# Designing a nanobody against an Oricola CsgH-like protein

The target is a CsgH-like domain-containing protein from Oricola: MASGALAQSQVQILCEARIERAGDMLDIHGWVQTDQPATVDYTMTVTTIAAANIGSTAQRGTISLDPNTPQRTSQVTVNVTEDGFYEAELDARERLTGNSCSSKATSQGQ

The starting binder is a 126-residue nanobody: QVQLQESGGGLVQAGGSLTLSCAVSGLTSSINFMGWFRQAPGKEREFVAAIRVRDGTTYYTDSVKGRFTISRDNAKNTVFLQMNSLKPEDTAVYYCAANLRPSDSDSDNSVGPLYWGQGTQVTVSS

The site is mostly β-strand. The target's Ile49, Ile54 and Phe85 offer nonpolar surface, Glu87, Glu89 and Lys104 form a charged patch, and the strand from Ser56 to Arg60 runs beside the binder's third complementarity-determining loop, CDR3. Numbering is sequential along each chain rather than by an antibody scheme, and all mutations are in the binder. Every structure and outcome here is computed, and none has been confirmed by experiment.

## 1. Asn99Leu and Ser110Asp

Introducing Asn99Leu and Ser110Asp into CDR3 increases predicted affinity. Leu99 gives up a hydrogen bond to target Ser56 and packs against target Ile54 and Gly55. Asp110 keeps the backbone pairing with target Ala58 and turns a hydrogen bond to target Arg60 into a salt bridge. Either could help, and both are carried forward.

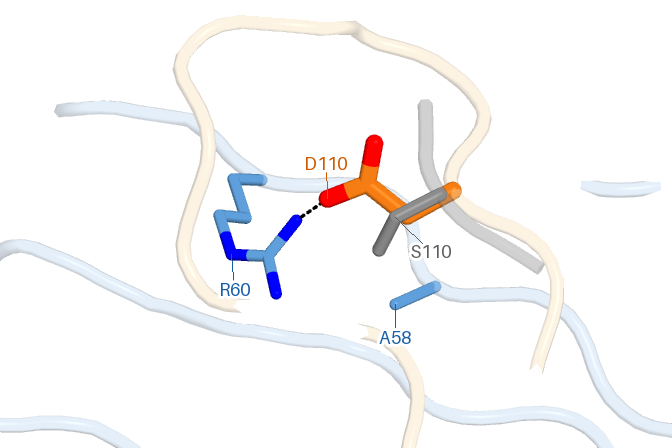
Ser110Asp beside target Ala58 and Arg60, with the old side chain gray, the new one orange and the target blue. These views use one predicted model apiece and draw its polar contacts as dashes; the text follows the consensus of the predictions, so the two can differ.

## 2. Phe33His

Here Phe33His, in CDR1, is examined. Predicted binding is enhanced by it. Histidine preserves the ring's packing on target Thr47 and Ile54 and adds a hydrogen bond to target Glu87. A small polar ring plausibly suits this border between nonpolar and charged surface. His33 joins the best design so far.

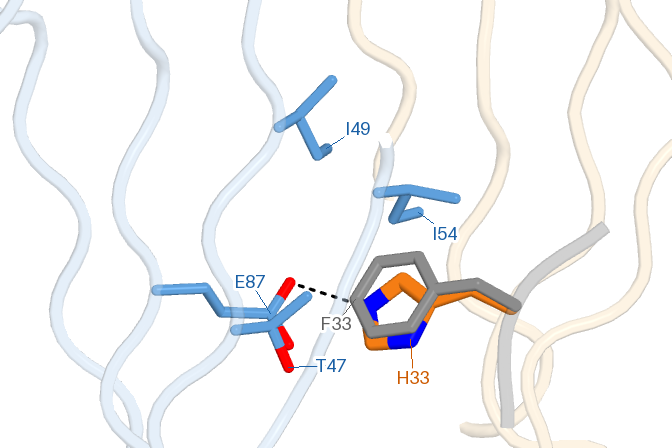
Phe33His with target Thr47, Ile49, Ile54 and Glu87.

## 3. Pro102Gly and Asp110Ser

The Pro102Gly, Asp110Ser mutant looks like a large step backward in the prediction, and no reliable complex emerges. Pro102 normally rests on target Thr45 and Ser56 through Ala58. Glycine removes that ring and may loosen CDR3, while serine cannot make the salt bridge to target Arg60.

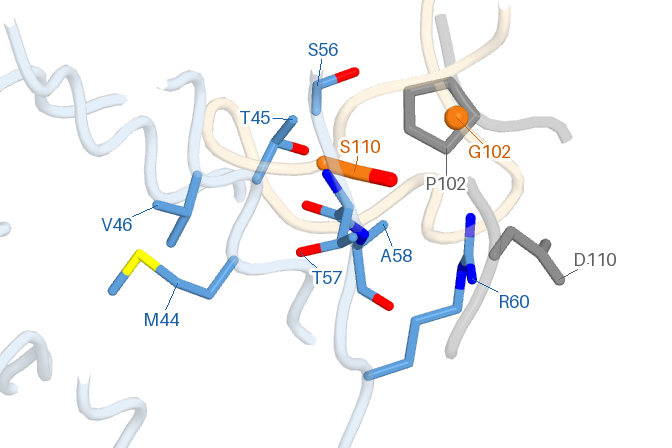
Pro102Gly and Asp110Ser laid onto the earlier pose, near target Thr45, Ser56 to Ala58, and Arg60.

## 4. Asn109Val and Gly112His

For predicted binding, Asn109Val with Gly112His is detrimental. Val109 merely grazes target Ala58. His112 packs on target Ser56 and Thr57 and hydrogen-bonds to the Ser56 backbone, but binder Asp110 loses its links to target Ala58 and Arg60. A bulky residue replacing glycine may push the loop out of alignment.

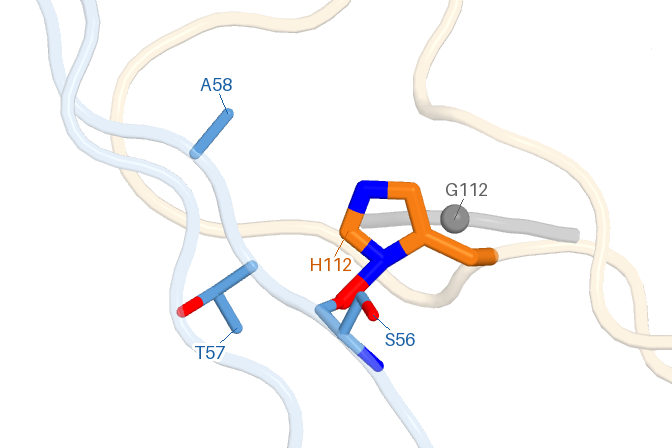
Gly112His beside target Ser56, Thr57 and Ala58.

## 5. Arg52Lys and Ser103Leu

The binder bearing Arg52Lys and Ser103Leu is predicted to stick far worse than the best design so far, and cannot be placed with confidence. Arg52, in CDR2, bridges target Glu87 and Glu89 while sitting near positive target Lys104. Ser103 makes a backbone hydrogen bond with target Arg60. Lysine's shorter reach or leucine's bulk could be responsible.

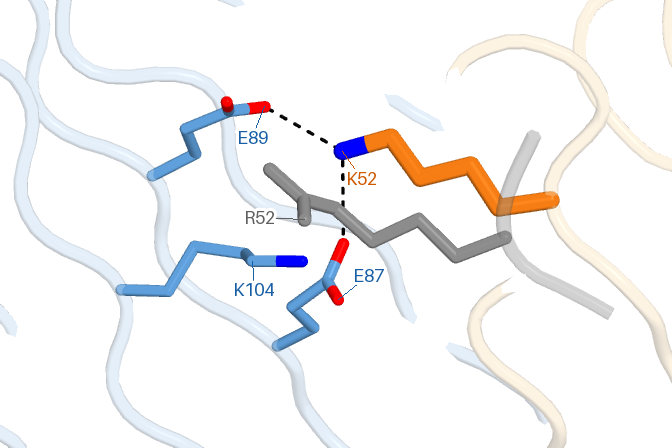
Arg52Lys among target Glu87, Glu89 and Lys104.

## 6. His33Tyr

Introducing His33Tyr lowers predicted affinity. Tyrosine still packs on target Thr47 and Ile54, still hydrogen-bonds to target Glu87, and even reaches target Ile49. The contacts do not explain the loss, though the larger ring may fit less comfortably. His33 stays.

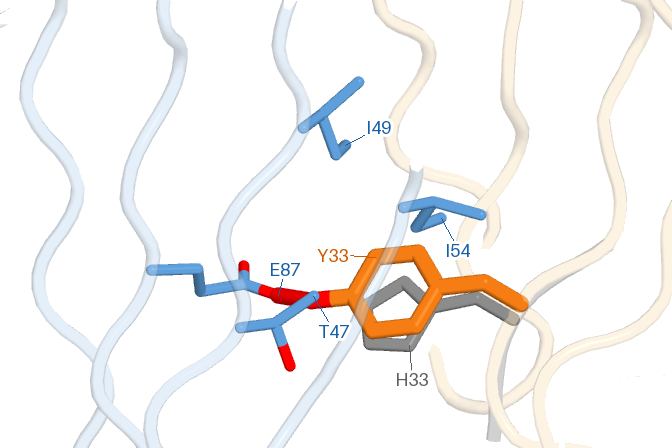
His33Tyr with target Thr47, Ile49, Ile54 and Glu87.

## 7. Asp108Gln and Asn109Leu

Here Asp108Gln and Asn109Leu are examined. Modelled binding is essentially unaffected. Neither original residue has a steady contact. Gln108 pairs with target Arg60 through backbone atoms, which any side chain leaves available, and Leu109 only brushes target Thr57 and Ala58. Neither is kept.

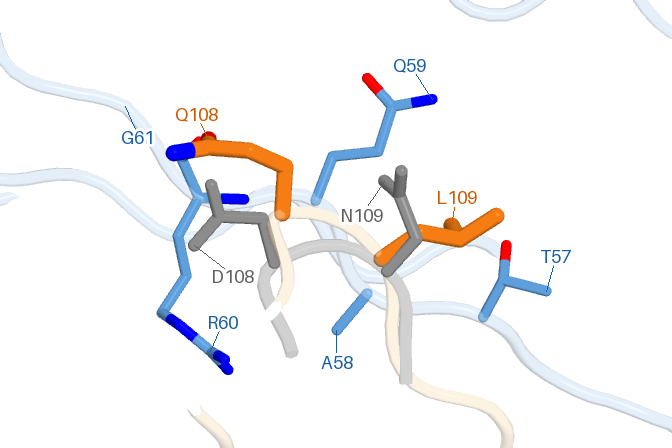
Asp108Gln and Asn109Leu along target Thr57 to Gly61.

## 8. His33Phe and Asp108Glu

The His33Phe, Asp108Glu mutant looks like a step backward in the model. Phenylalanine adds packing on target Ile49 but cannot hydrogen-bond to target Glu87, while Glu108 gains a backbone pairing with target Arg60. Since variant 2 favors histidine over phenylalanine, the reversion is the likelier cause.

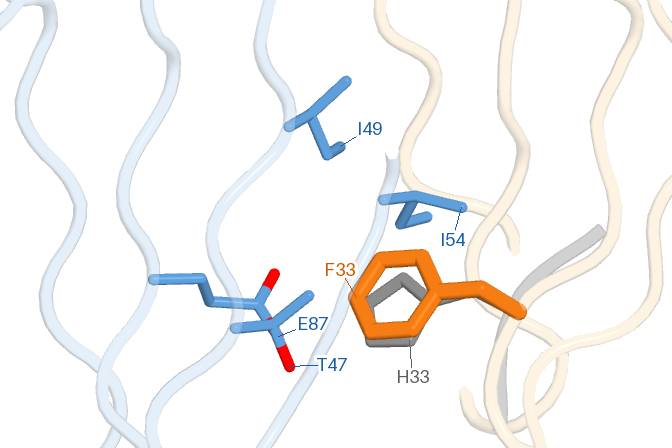
His33Phe with target Thr47, Ile49, Ile54 and Glu87.

## 9. Leu100Tyr and Asp110Phe

For predicted binding, Leu100Tyr with Asp110Phe is severely detrimental, leaving no dependable pose. Leu100 has only glancing contact with target Ser56, whereas Asp110 engages target Ala58 and Arg60. Two large rings may crowd CDR3 against this strand, but their effects cannot be separated.

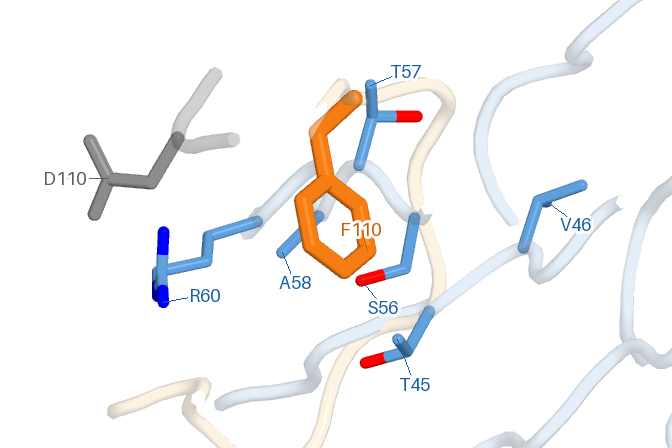
Asp110Phe laid onto the earlier pose, near target Thr45, Ser56 to Ala58, and Arg60.

## 10. Leu99Gly and Asn109Arg

The binder bearing Leu99Gly and Asn109Arg is predicted to stick far worse than the best design so far, and its placement is uncertain. Glycine removes the side chain covering target Ile54 and Gly55. Arginine adds positive charge, at a position without steady contacts, to the loop that meets target Arg60. Either might hurt.

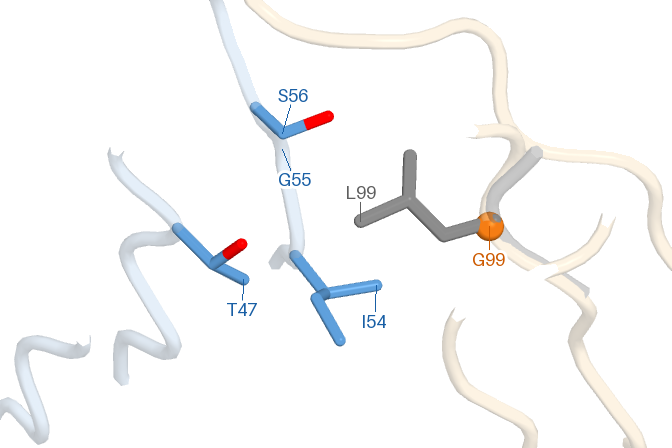
Leu99Gly laid onto the earlier pose, near target Thr47, Ile54, Gly55 and Ser56.

## 11. Arg52Asn and Val111Thr

Introducing Arg52Asn and Val111Thr raises predicted affinity. Asn52 replaces the salt bridges to target Glu87 and Glu89 with hydrogen bonds and no longer puts positive charge beside target Lys104. Binder Asn32 also gains a hydrogen bond to target Glu89. Thr111, like valine, just skims target Ser56 and Thr57. Relief of repulsion is a plausible explanation, though neither mutation is tested alone. Both are carried forward.

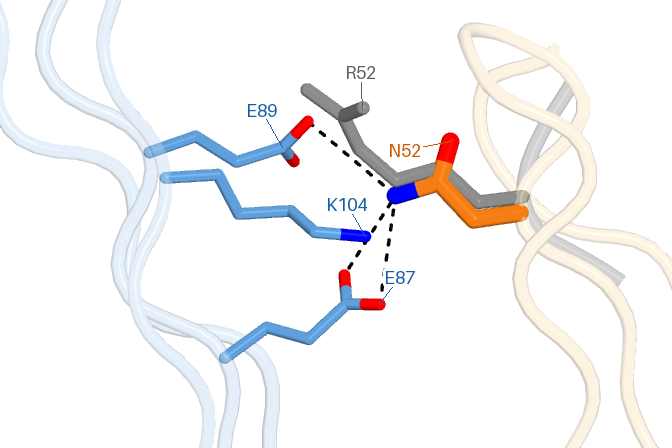
Arg52Asn among target Glu87, Glu89 and Lys104.

## 12. Asn32Ser and Asn109Glu

Here Asn32Ser and Asn109Glu are examined. Predicted binding hardly moves. Ser32, in CDR1, loses the hydrogen bond to target Glu89, and Glu109 loses faint contact with target Ala58 and Gln59. Both interactions appear dispensable, unless the effects cancel. The design stays as it is.

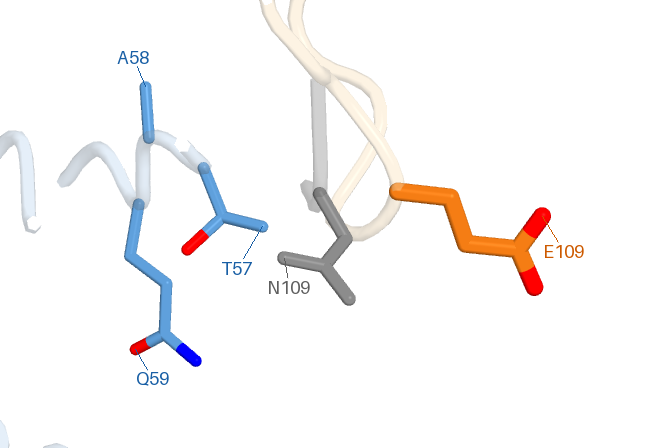
Asn109Glu near target Thr57, Ala58 and Gln59.

## 13. Asn109Glu

Alone, the Asn109Glu mutant looks like a wash in the prediction and is set aside. Glutamate again finds no steady partner on the target. This argues against cancellation in variant 12, so Asn32Ser is probably neutral too.

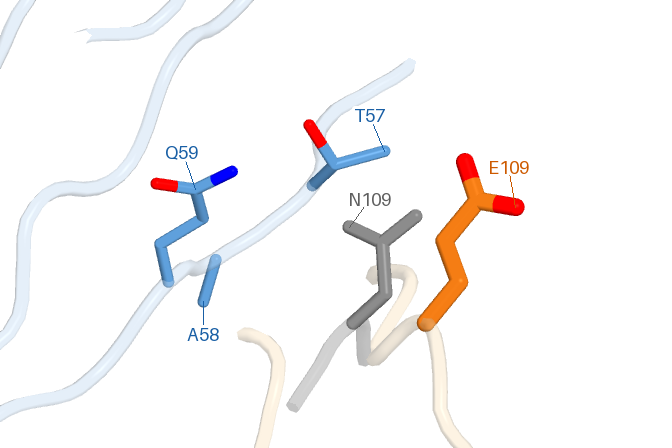
Asn109Glu by itself near target Thr57, Ala58 and Gln59.

## 14. Thr28Val and Ser29Asp

For predicted binding, Thr28Val with Ser29Asp is neutral. These CDR1 positions make no lasting target contact before or after, so the altered polarity and charge have little to act on. Neither is adopted.

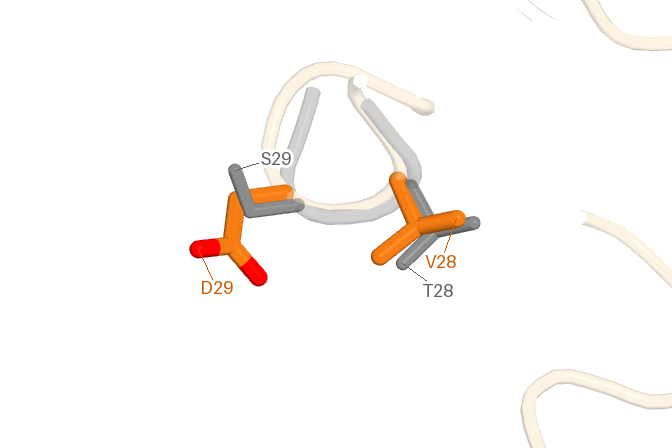
Thr28Val and Ser29Asp, with no target residue close enough to draw.

## 15. Ser103Gly and Asn109Glu

The binder bearing Ser103Gly and Asn109Glu is expected to stick about as well as the best design so far. Both new residues only graze target Arg60, which loses its hydrogen bond with binder position 103 and its salt bridge with binder Asp104. This part of CDR3 seems able to rearrange cheaply. The pair is dropped.

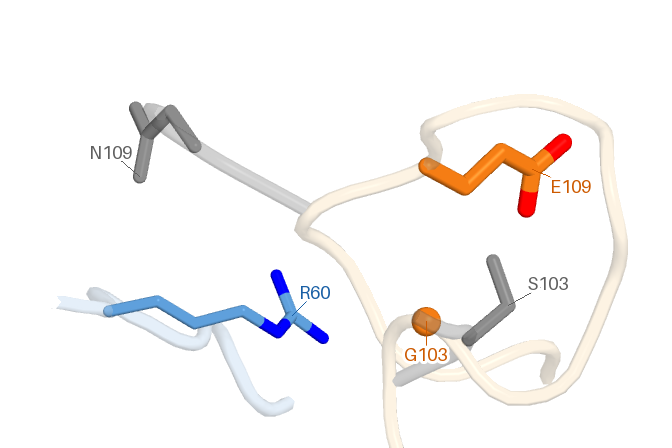
Asn109Glu and Ser103Gly near target Arg60, with the old binder laid onto the new pose.

## 16. Tyr59Phe and Ser105Ile

Introducing Tyr59Phe and Ser105Ile leaves predicted affinity about unchanged. Phe59, in CDR2, loses the hydrogen bond to target Glu87 but still packs on target Ile49, Phe85 and Glu87, and adds Thr106. Position 105 stays out of steady contact. The ring probably matters more than its hydroxyl. Neither mutation is retained.

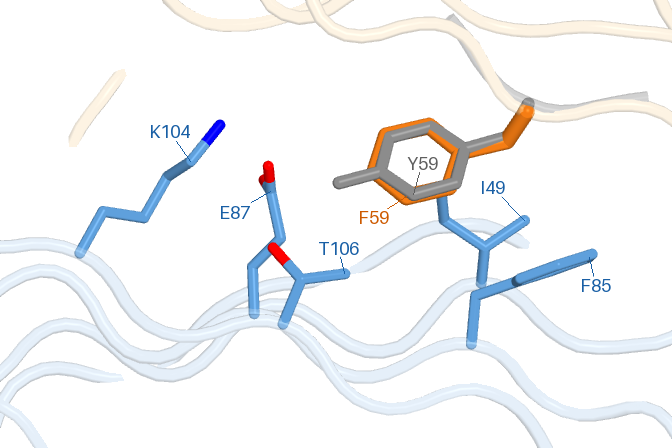
Tyr59Phe with target Ile49, Phe85, Glu87, Lys104 and Thr106.

## 17. Ile31Val

Here Ile31Val is examined. Computed binding is much the same. The mutation trims one methyl group from a CDR1 residue with no steady target contact in either form. Ile31 remains.

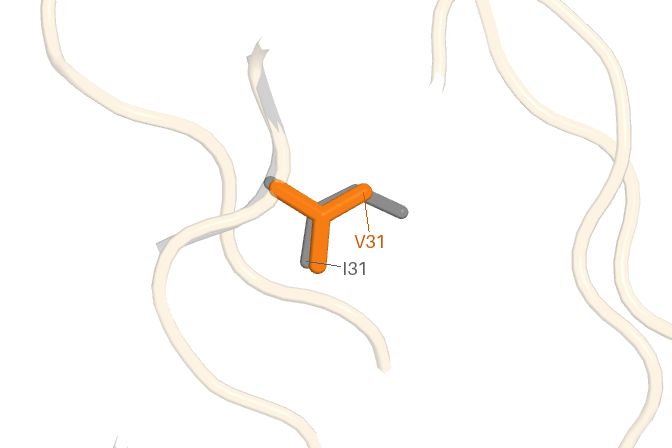
Ile31Val, with no target residue near enough to show.

## 18. Ser103Gly

The Ser103Gly mutant looks like a wash in the model and is not kept. The backbone hydrogen bond with target Arg60 survives this time, suggesting that it does not need serine's side chain.

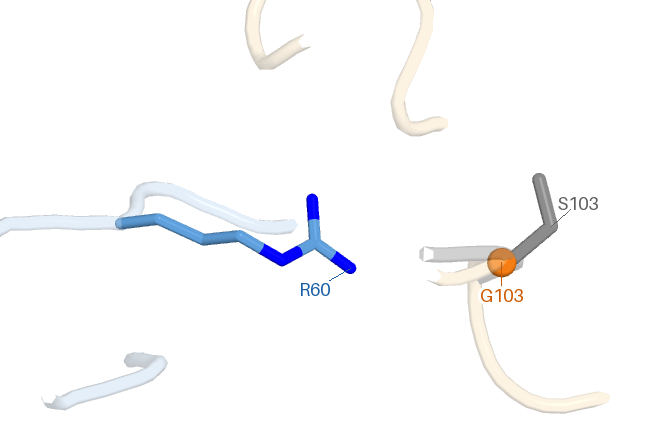
Ser103Gly beside target Arg60.

## 19. Ser103Gly and Asp110Ser

For predicted binding, Ser103Gly with Asp110Ser is neutral, and the pair is not adopted. Gly103 keeps its hydrogen bond with target Arg60. Ser110 still pairs with the backbone of target Ala58 and meets Arg60 with a hydrogen bond instead of a salt bridge. The charge thus seems optional here. That points toward Asn99Leu in variant 1 and Pro102Gly in variant 3, although the backgrounds differ.

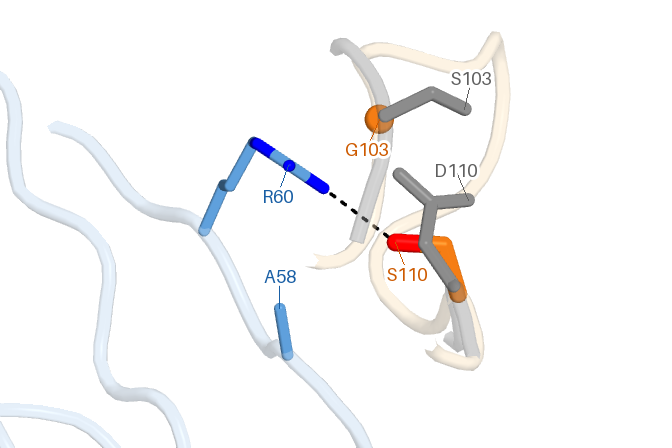
Asp110Ser and Ser103Gly beside target Ala58 and Arg60.

## What the target wants

The best design overall is variant 11, which carries Phe33His, Arg52Asn, Asn99Leu, Ser110Asp and Val111Thr. It forms a confidently modelled interface and is predicted to bind far better than the start.

Its sequence is: QVQLQESGGGLVQAGGSLTLSCAVSGLTSSINHMGWFRQAPGKEREFVAAINVRDGTTYYTDSVKGRFTISRDNAKNTVFLQMNSLKPEDTAVYYCAALLRPSDSDSDNDTGPLYWGQGTQVTVSS

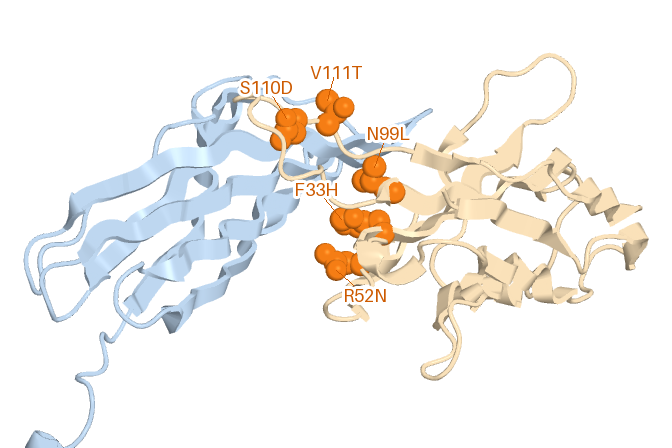
The final complex, with the target pale blue, the binder pale orange and the changed side chains as orange spheres.

The predictions favor nonpolar cover for target Ile49, Ile54 and Phe85. Binder Leu99 and an aromatic ring at 59 supply it, along with framework Phe37 and Phe47, which are never varied.

At the target's charged patch, they favor compact polar side chains: histidine at binder position 33 and, tested only with Thr111, asparagine at 52. Binder Arg54 and Asp55, also unvaried, add salt bridges to target Glu89 and Asp91 and to target Lys104, respectively.

Along the target's Ser56 to Arg60 strand, they favor a close-fitting CDR3 with Pro102, Gly112 and aspartate or serine at 110. Binder positions 28, 29, 31, 32 and 105 appear tolerant.

Avoid phenylalanine or tyrosine at binder position 33. On the weaker evidence of paired mutations, also avoid glycine at 99 or 102, positive charge at 52, and bulky rings at 100, 110 or 112.